A minibinder on a Rossmann fold protein, one round at a time

The target is a TIGR00730 family Rossmann fold protein from Faecalibaculum rodentium, and the binder is an 83-residue minibinder made of helices. Every structure and every verdict on binding here is computed; nothing was measured at the bench.

Target sequence: MRVCVYGASSSRIAPVYKEAGRELGILMADADMTLIFGGGQTGMMGAVLDGIQAAGGDSIGVSPRFFDVDGVLAKSCTEFYFTETMRQRKQMMEELADAFIMTPGSIGTYEEFFEILTLKQLKQTDKPLVVLNTNGFFDPMIQMLTNAIEQDFLGDYIWELFEICDTPRKAVDWIGQGSGKADTRARSGV
Starting binder sequence: MSEKLKEITREFLKAMVKVKRLREEGDKEKEEKAEEELEKIFEKFVEQLVKEIAESNGDEDEVDDLEELFIFLFEAFEDAFYV

Backbone model:
């Protein structure tokens, strides 16, 4: 099973986030989940990769060839795919993945989350989408969506399109068990 | 996107790696010079990017590709520049 993880590459993030990223990588490897990611080696994404490697898991990096500059891309991936464009990179990551995990990050992480959420809203994908809500990082985003629903700009069906998990364990268990569960609407934690 | 913009992106990424390496080494004076160089390359990148957006004539796929590159490099710039 291949799981695409999005998150910050910033090296300045608090230890609680890096610890969650490492734990996520360990748990993914233990569950036989291959990491799909953008190929960076720092921040939250670097921590996830470290966890994968510490537990002997597999990883697939995807990046444009013109990002292949010494010191930028991780050299330790099981496989690495080079694309010609940024759009091709994004599309390949989405196509290779069986599921998606959004981890705490910056504007690019929110953009990727809302893009996949939009694809699910349009029924262009049915792949699982998980938000890893470490330290309540995404609580303001959840409140933003709640407000849009309360003011009739958005339907409450949006809560059925993704799962909010406060721990890496819950995220991995949901994805690994979600394919075996009959009714995703019965889940808690919206 | 042009080969010119790809080359500026490579220059940026090399300069970014240099800033991060010099910061780890603790040489404040060399780090400050490298940060100035990175800023100049980022300005060159933005100038070329804006030119290519204008030359795209509203081609949605070309503009989207350029915007994705901008987001990535802007986040990399902020990370390298504001430590």
């Amino acid at each position: 099973m291949r799981v695409c993880v999005y998150g910050a590459s910033s090296s300045r993030i608090a230890p609680v986030y890096k610890e969650a990223g490492r734990e996520l990588g360990i748990l993914m490897a233990d569950a036989d989940m291959t990491l799909i990611f953008g190929g960076g080696q720092t921040g939250m994404m670097g921590a996830v990769l470290d966890g994968i490697q510490a537990a002997g898991g597999d990883s697939i990096g995807v990046s444009p060839r013109f990002f292949d500059v010494d010191g930028v891309l991780a050299k330790s991936c099981t496989e690495f795919y080079f694309t010609e464009t940024m759009r091709q990179r994004k599309q390949m990551m989405e196509e290779l993945a069986d599921a998606f995990i959004m981890t705490p990050g910056s504007i690019g992480t929110y953009e990727e989350f809302f893009e996949i959420l939009t694809l699910k809203q349009l029924k262009q994908t049915d792949k699982p989408l998980v938000v890893l809500n470490t330290n309540g990082f995404f609580d303001p985003m959840i409140q933003m969506l709640t407000n849009a629903i309360e003011q009739d700009f958005l339907g409450d069906y949006i809560w059925e399109l993704f799962e909010i998990c406060d721990t890496p364990r819950k995220a991995v268990d949901w994805i690994g068990q979600g394919s075996g569960k009959a009714d995703t609407r019965a889940r808690s934690g919206v | 996107m042009s080969e010119k913009l790809k080359e500026i992106t490579r220059e940026f990424l090399k300069a970014m790696v240099k800033v991060k390496r010099l910061r780890e080494e603790g040489d404040k004076e060399k780090e400050e010079k490298a940060e100035e160089e990175l800023e100049k390359i980022f300005e060159k990148f933005v100038e070329q990017l804006v030119k290519e957006i204008a030359e795209s004539n509203g081609d949605e796929d070309e503009v989207d590709d350029l915007e994705e590159l901008f987001i990535f490099l802007f986040e990399a710039f902020e990370d390298a520049f504001y430590v």

The starting design lays two of its helices on the target. Binder helix 1 brings L13, T9 and R10 to a greasy patch made by target F66, F67, V69 and V72, with M1 and K6 near F66 and V17 by G71. Binder helix 3 is rich in acids. D61 and D64 pair with target R87, E68 pairs with K90, E75 hydrogen-bonds to the backbone of G108, and D79 reaches S10, S11 and R12. Between these acids, L69 and F72 rest against F67 and M86. Helix 2 stays away from the target. In each round, mutations are made to the template, the best design so far, and compared with it.

Problem: V83 is the last residue of the binder, in a loop after helix 3. What does the slightly larger V83I do?

Solution: It makes no real difference by the calculation, and the template stays as it is. V83 only grazes target R12, and I83 does the same. Neighboring Y82 now rests against R12, but that added contact brings no predicted gain. One extra carbon at a loose edge probably changes too little to matter.

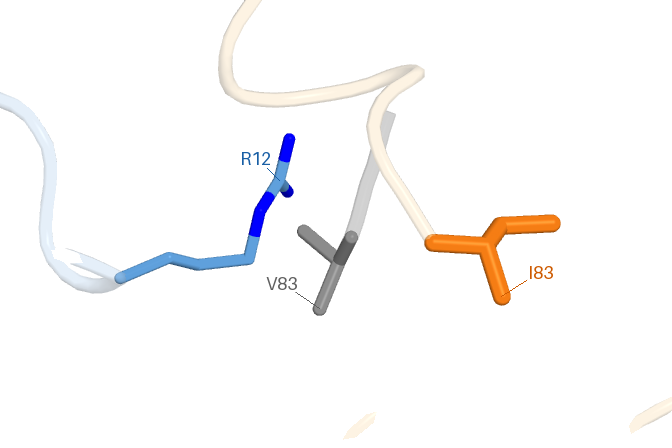
Close-up of V83I with target R12; the old side chain is gray, the new one orange and the target's residue blue. Only one of the repeated predictions is pictured each time, with dashes for its possible hydrogen bonds; the text goes by what most predictions agree on, which may be fewer bonds.

Problem: L13 sits in the middle of the binding face of helix 1. Can a polar ring replace it, as in L13H?

Solution: L13H is predicted to impair binding, so L13 remains. Both leucine and histidine touch target F67, V69 and V72, so the neighbors are unchanged, though binder D64 loses its contact with R87 elsewhere. The likely reason is polarity: histidine suits an oily patch less well than leucine does.

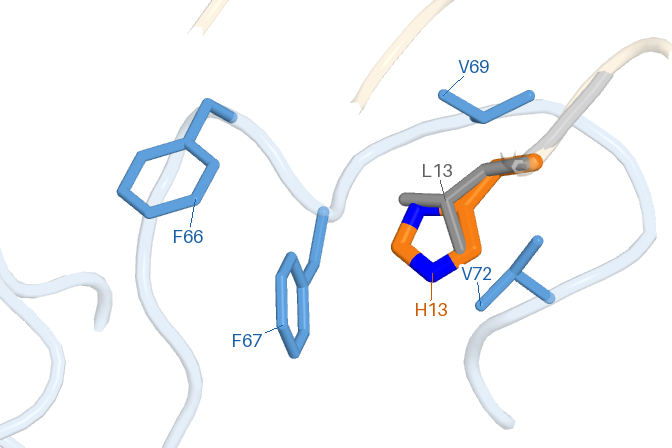
Close-up of L13H with target F66, F67, V69 and V72.

Problem: E75 lies in the second half of helix 3. What follows from reversing its charge with E75R?

Solution: This is a predicted loss, and the mutation is dropped. The side chain of E75 hydrogen-bonds to the backbone of target G108, whereas R75 merely lies against G108. Binder D64 and D65 also lose contacts with R87. The missing hydrogen bond is a plausible cause, though the changes around R87 may contribute.

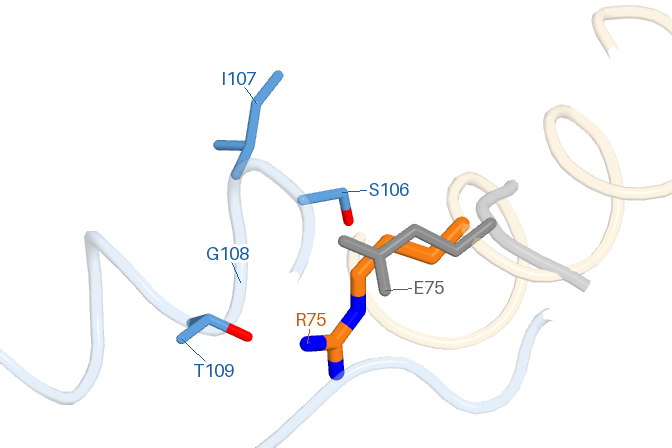
Close-up of E75R with target S106, I107, G108 and T109.

Problem: Y82 is close to the end of helix 3. Does the binder need its aromatic ring, or will Y82L do?

Solution: The model rates the two about equally, and the template keeps Y82. The backbone of Y82 hydrogen-bonds to target R12, while L82 has only a faint contact there. The salt bridges from D64 to R87 and from D79 to R12 disappear as well. Losses like these might be expected to hurt, so the contacts do not explain the level result.

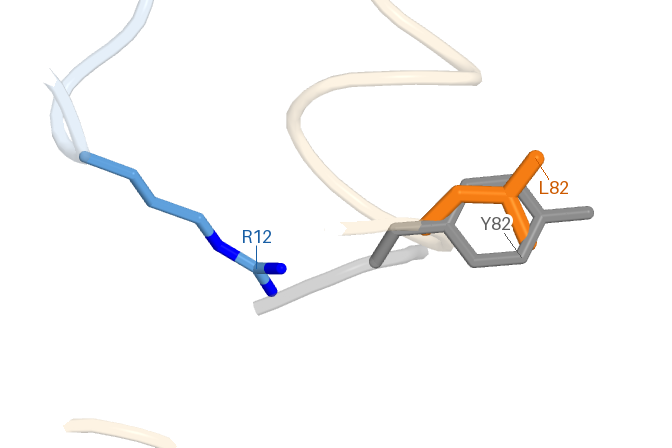
Close-up of Y82L with target R12.

Problem: Back at position 13, what if the side chain stays hydrophobic but becomes longer and more flexible, as in L13M?

Solution: L13M is less likely to bind, by the model, and is not kept. M13 touches the same target residues as L13 did: F67, V69 and V72. The list of contacts therefore shows no cause. Perhaps the compact, branched leucine simply fills this spot better than a flexible chain.

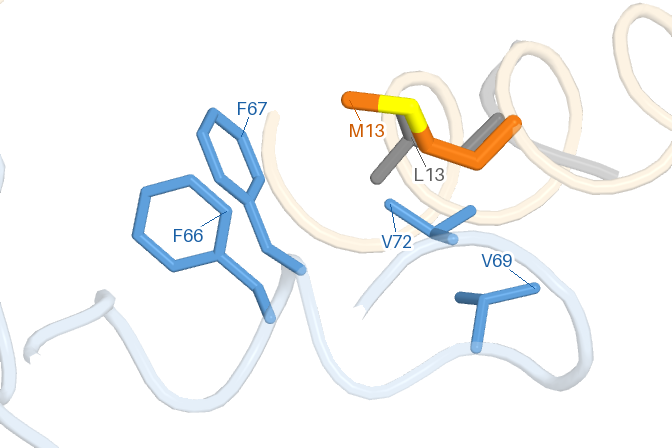
Close-up of L13M with target F66, F67, V69 and V72.

Problem: Two mutations now come together, L13K on helix 1 and E68L on helix 3. One adds a charge and the other removes one. How does the pair fare?

Solution: The pair is strongly disfavored by the calculation, and neither mutation is carried forward. In the template, L13 covers F67, V69 and V72, and E68 has a salt bridge with K90 while sitting near the like-charged E111 and E115. With both changed, the model no longer settles on a reliable placement, so there are no new contacts to interpret. A lysine facing an oily patch is a reasonable suspect, but this round cannot separate the two effects.

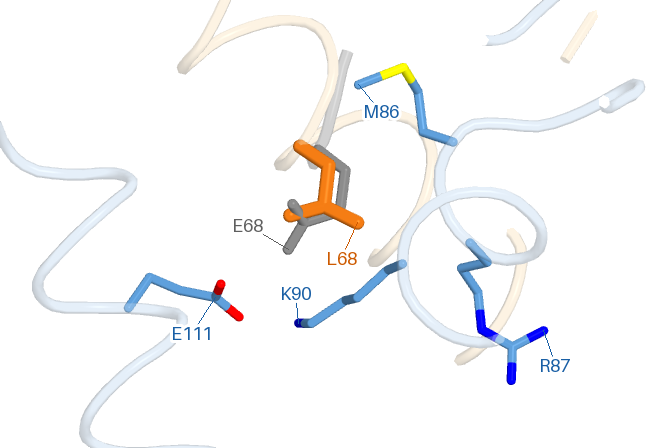
Close-up of E68L with target M86, R87, K90 and E111.

Problem: R10N on helix 1 and D79A on helix 3 both shorten a charged side chain and remove its charge. What do they do together?

Solution: Together they bring a predicted loss, and the template is unchanged. R10 lies along target F66 and V69, and N10 hardly reaches them. The side chain of D79 hydrogen-bonds with S10 and the backbone of S11 and forms a salt bridge with R12; A79 offers only a backbone hydrogen bond to R12. D65 gains a contact with T85, while D64 lets go of R87. Lost polar contacts at position 79 may well matter, but R10N could share the blame.

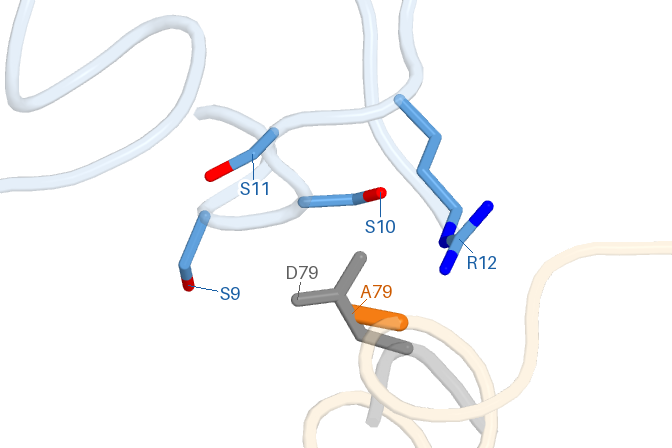
Close-up of D79A with target S9, S10, S11 and R12.

Problem: How much does the length of the acid at position 68 matter? E68D keeps the charge on a shorter side chain.

Solution: It matters little here: E68D scores level with the template and is not adopted. Like E68, D68 has a salt bridge with target K90, touches M86 and stays near the like-charged E111. It gives up some contact along K90 and is no longer close to E115. Keeping the same charge probably keeps the balance much the same.

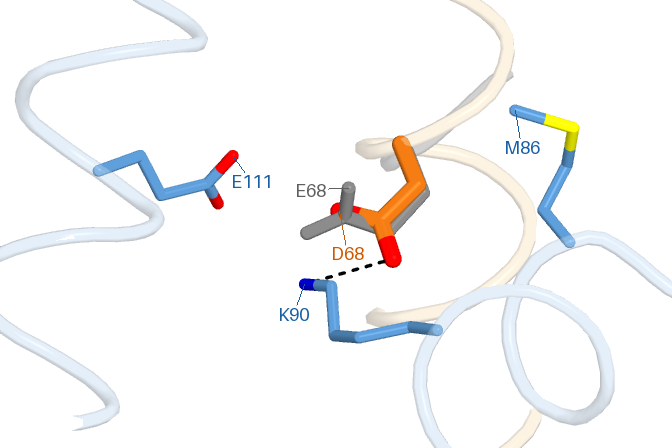
Close-up of E68D with target M86, K90 and E111.

Problem: The final residue comes up again, this time losing its side chain altogether in V83G. What does that do?

Solution: V83G is predicted to improve binding, and it becomes part of the template. The contacts do not say why. Valine and glycine both just brush R12, and D64 even loses its packing and salt bridge with R87. The gain may come from something the contacts do not capture.

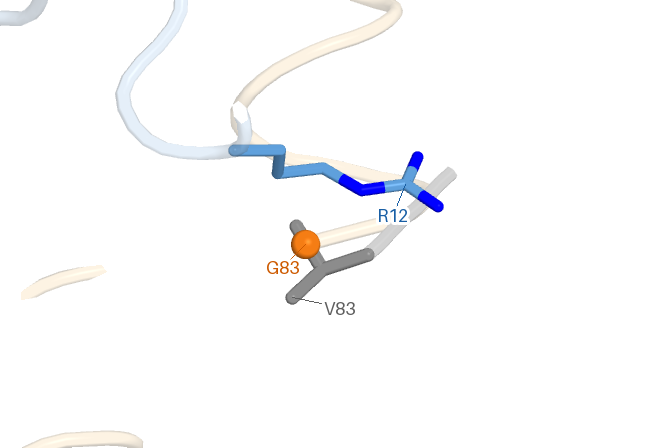
Close-up of V83G with target R12.

Problem: V63, on helix 3, has no steady contact with the target. Does a bulkier V63I have any influence from there?

Solution: No clear change is predicted, so V63 stays. I63 does not meet the target either. D64, next to it, regains its packing and salt bridge with R87, yet the prediction does not move, which suggests that this contact adds little by itself.

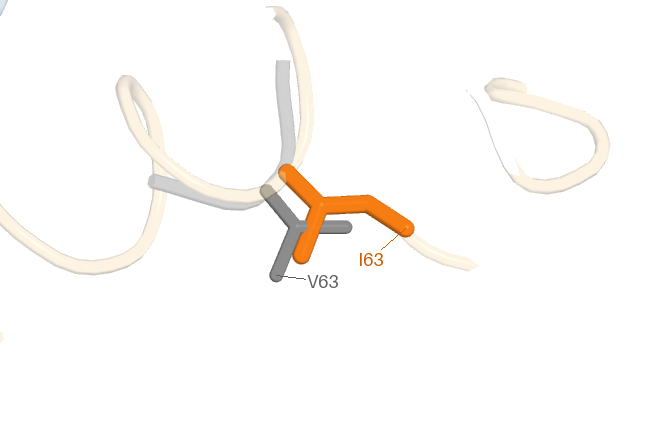
Close-up of V63I, with no target residue close enough to be drawn.

Problem: V46L and A54V both enlarge hydrophobic side chains on helix 2, the helix away from the target. Does the pair shift anything?

Solution: The model sees the pair as equal to the template, which goes on without them. None of the four side chains, old or new, has a steady contact with the target. A neutral result fits small changes of size away from the interface.

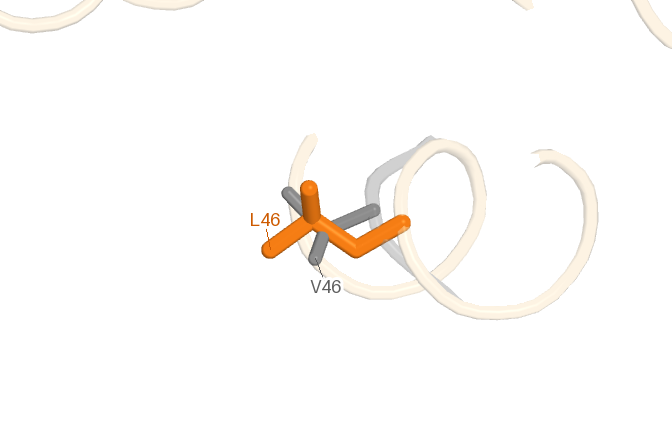
Close-up of V46L, with no target residue close enough to be drawn.

Problem: F72 is on the target-facing side of helix 3. What does adding a hydroxyl group, F72Y, change?

Solution: Very little, by the calculation, and F72 is retained. In the current template F72 lies against target F67; Y72 does too, and also touches M86. The aromatic ring is preserved, which may be why the two come out so close.

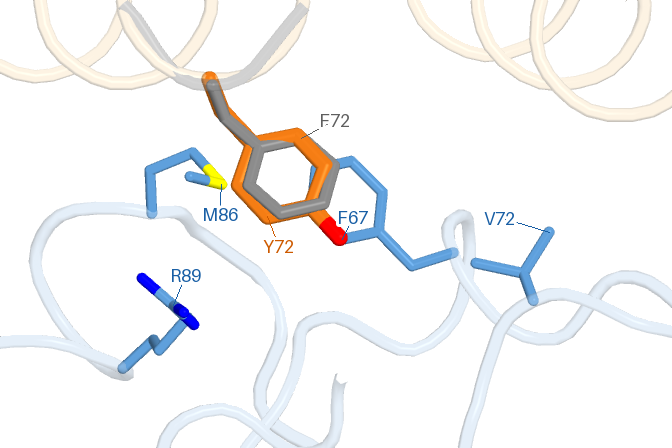
Close-up of F72Y with target F67, V72, M86 and R89.

Problem: K6N and V17D fall at opposite ends of the helix 1 contact surface. How does the binder cope with both?

Solution: Badly: a large predicted loss, and both are discarded. N6 still meets F66, as K6 did. V17 sits against G71, while D17 has only slight contact with G71 and D70. Placing a negative charge beside the target's own acid, D70, is likely unfavorable, which points toward V17D, but the mutations were not tested apart.

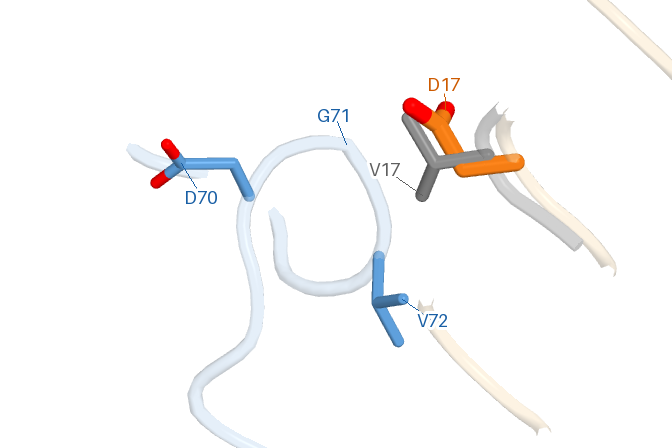
Close-up of V17D with target D70, G71 and V72.

Problem: Can neutral amides replace charged side chains at two positions, with K14Q on helix 1 and D61N on helix 3?

Solution: The predicted binding stays about where it was, and the template keeps K14 and D61. K14 has slight contact with V69, and Q14 sits more fully against it. D61 has a salt bridge with R87, which N61 replaces with a hydrogen bond. That polar link may be enough to hold the balance, although the pair hides any opposing effects.

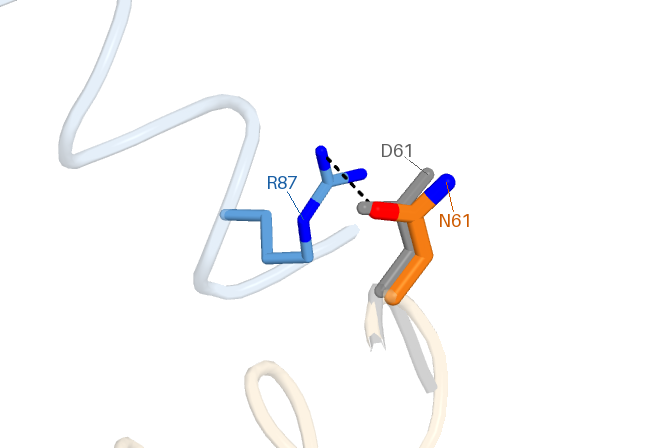
Close-up of D61N with target R87.

Problem: E68L and F72E, one helical turn apart on helix 3, swap the character of their positions: the acid becomes greasy and the greasy residue becomes an acid. What is the result?

Solution: The pair is favored by the calculation and joins the template. L68 gives up the salt bridge with K90 but also the nearness to E111's like charge, and it lies across M86, R87 and K90. E72 keeps touch with F67, meets M86 and gains a salt bridge with R89. D64 also touches R87 again. An acid facing R89 is a sensible match of charges, but the gain belongs to the pair, since neither mutation is isolated.

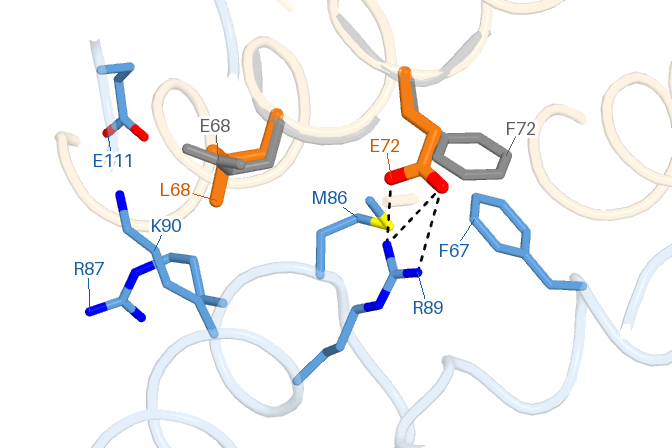
Close-up of E68L and F72E with target F67, M86, R87, R89, K90 and E111.

The best design overall carries V83G, E68L and F72E, and the model rates it far more likely to bind than the starting design.

Final binder sequence: MSEKLKEITREFLKAMVKVKRLREEGDKEKEEKAEEELEKIFEKFVEQLVKEIAESNGDEDEVDDLELLFIELFEAFEDAFYG

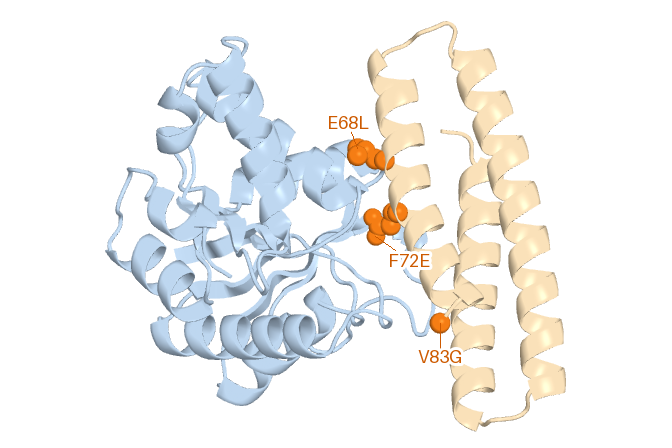
The whole final complex, with the target pale blue, the binder pale orange and the side chains that differ from the start shown as orange spheres.

What does this target want from a binder? The predictions favor a greasy helix 1 face against F66, F67, V69 and V72, with leucine at position 13: histidine and methionine there each look worse alone. Near G71 and D70, a small hydrophobic residue such as V17 seems the safer choice, since an added acid appears in a strongly disfavored pair.

On helix 3, the target's basic residues R87, R89 and K90 call for well-placed acids or other polar partners. At position 61, asparagine seems tolerated in place of aspartate. Leucine at 68 with glutamate at 72 is favored as a pair; leucine's own effect remains unknown. E75 is worth keeping for its hydrogen bond to the backbone of G108, and arginine there is best avoided. D79 is probably worth keeping for S10 and S11, though its loss was seen only alongside R10N. At the chain's end, glycine at 83 is favored for reasons the contacts do not show.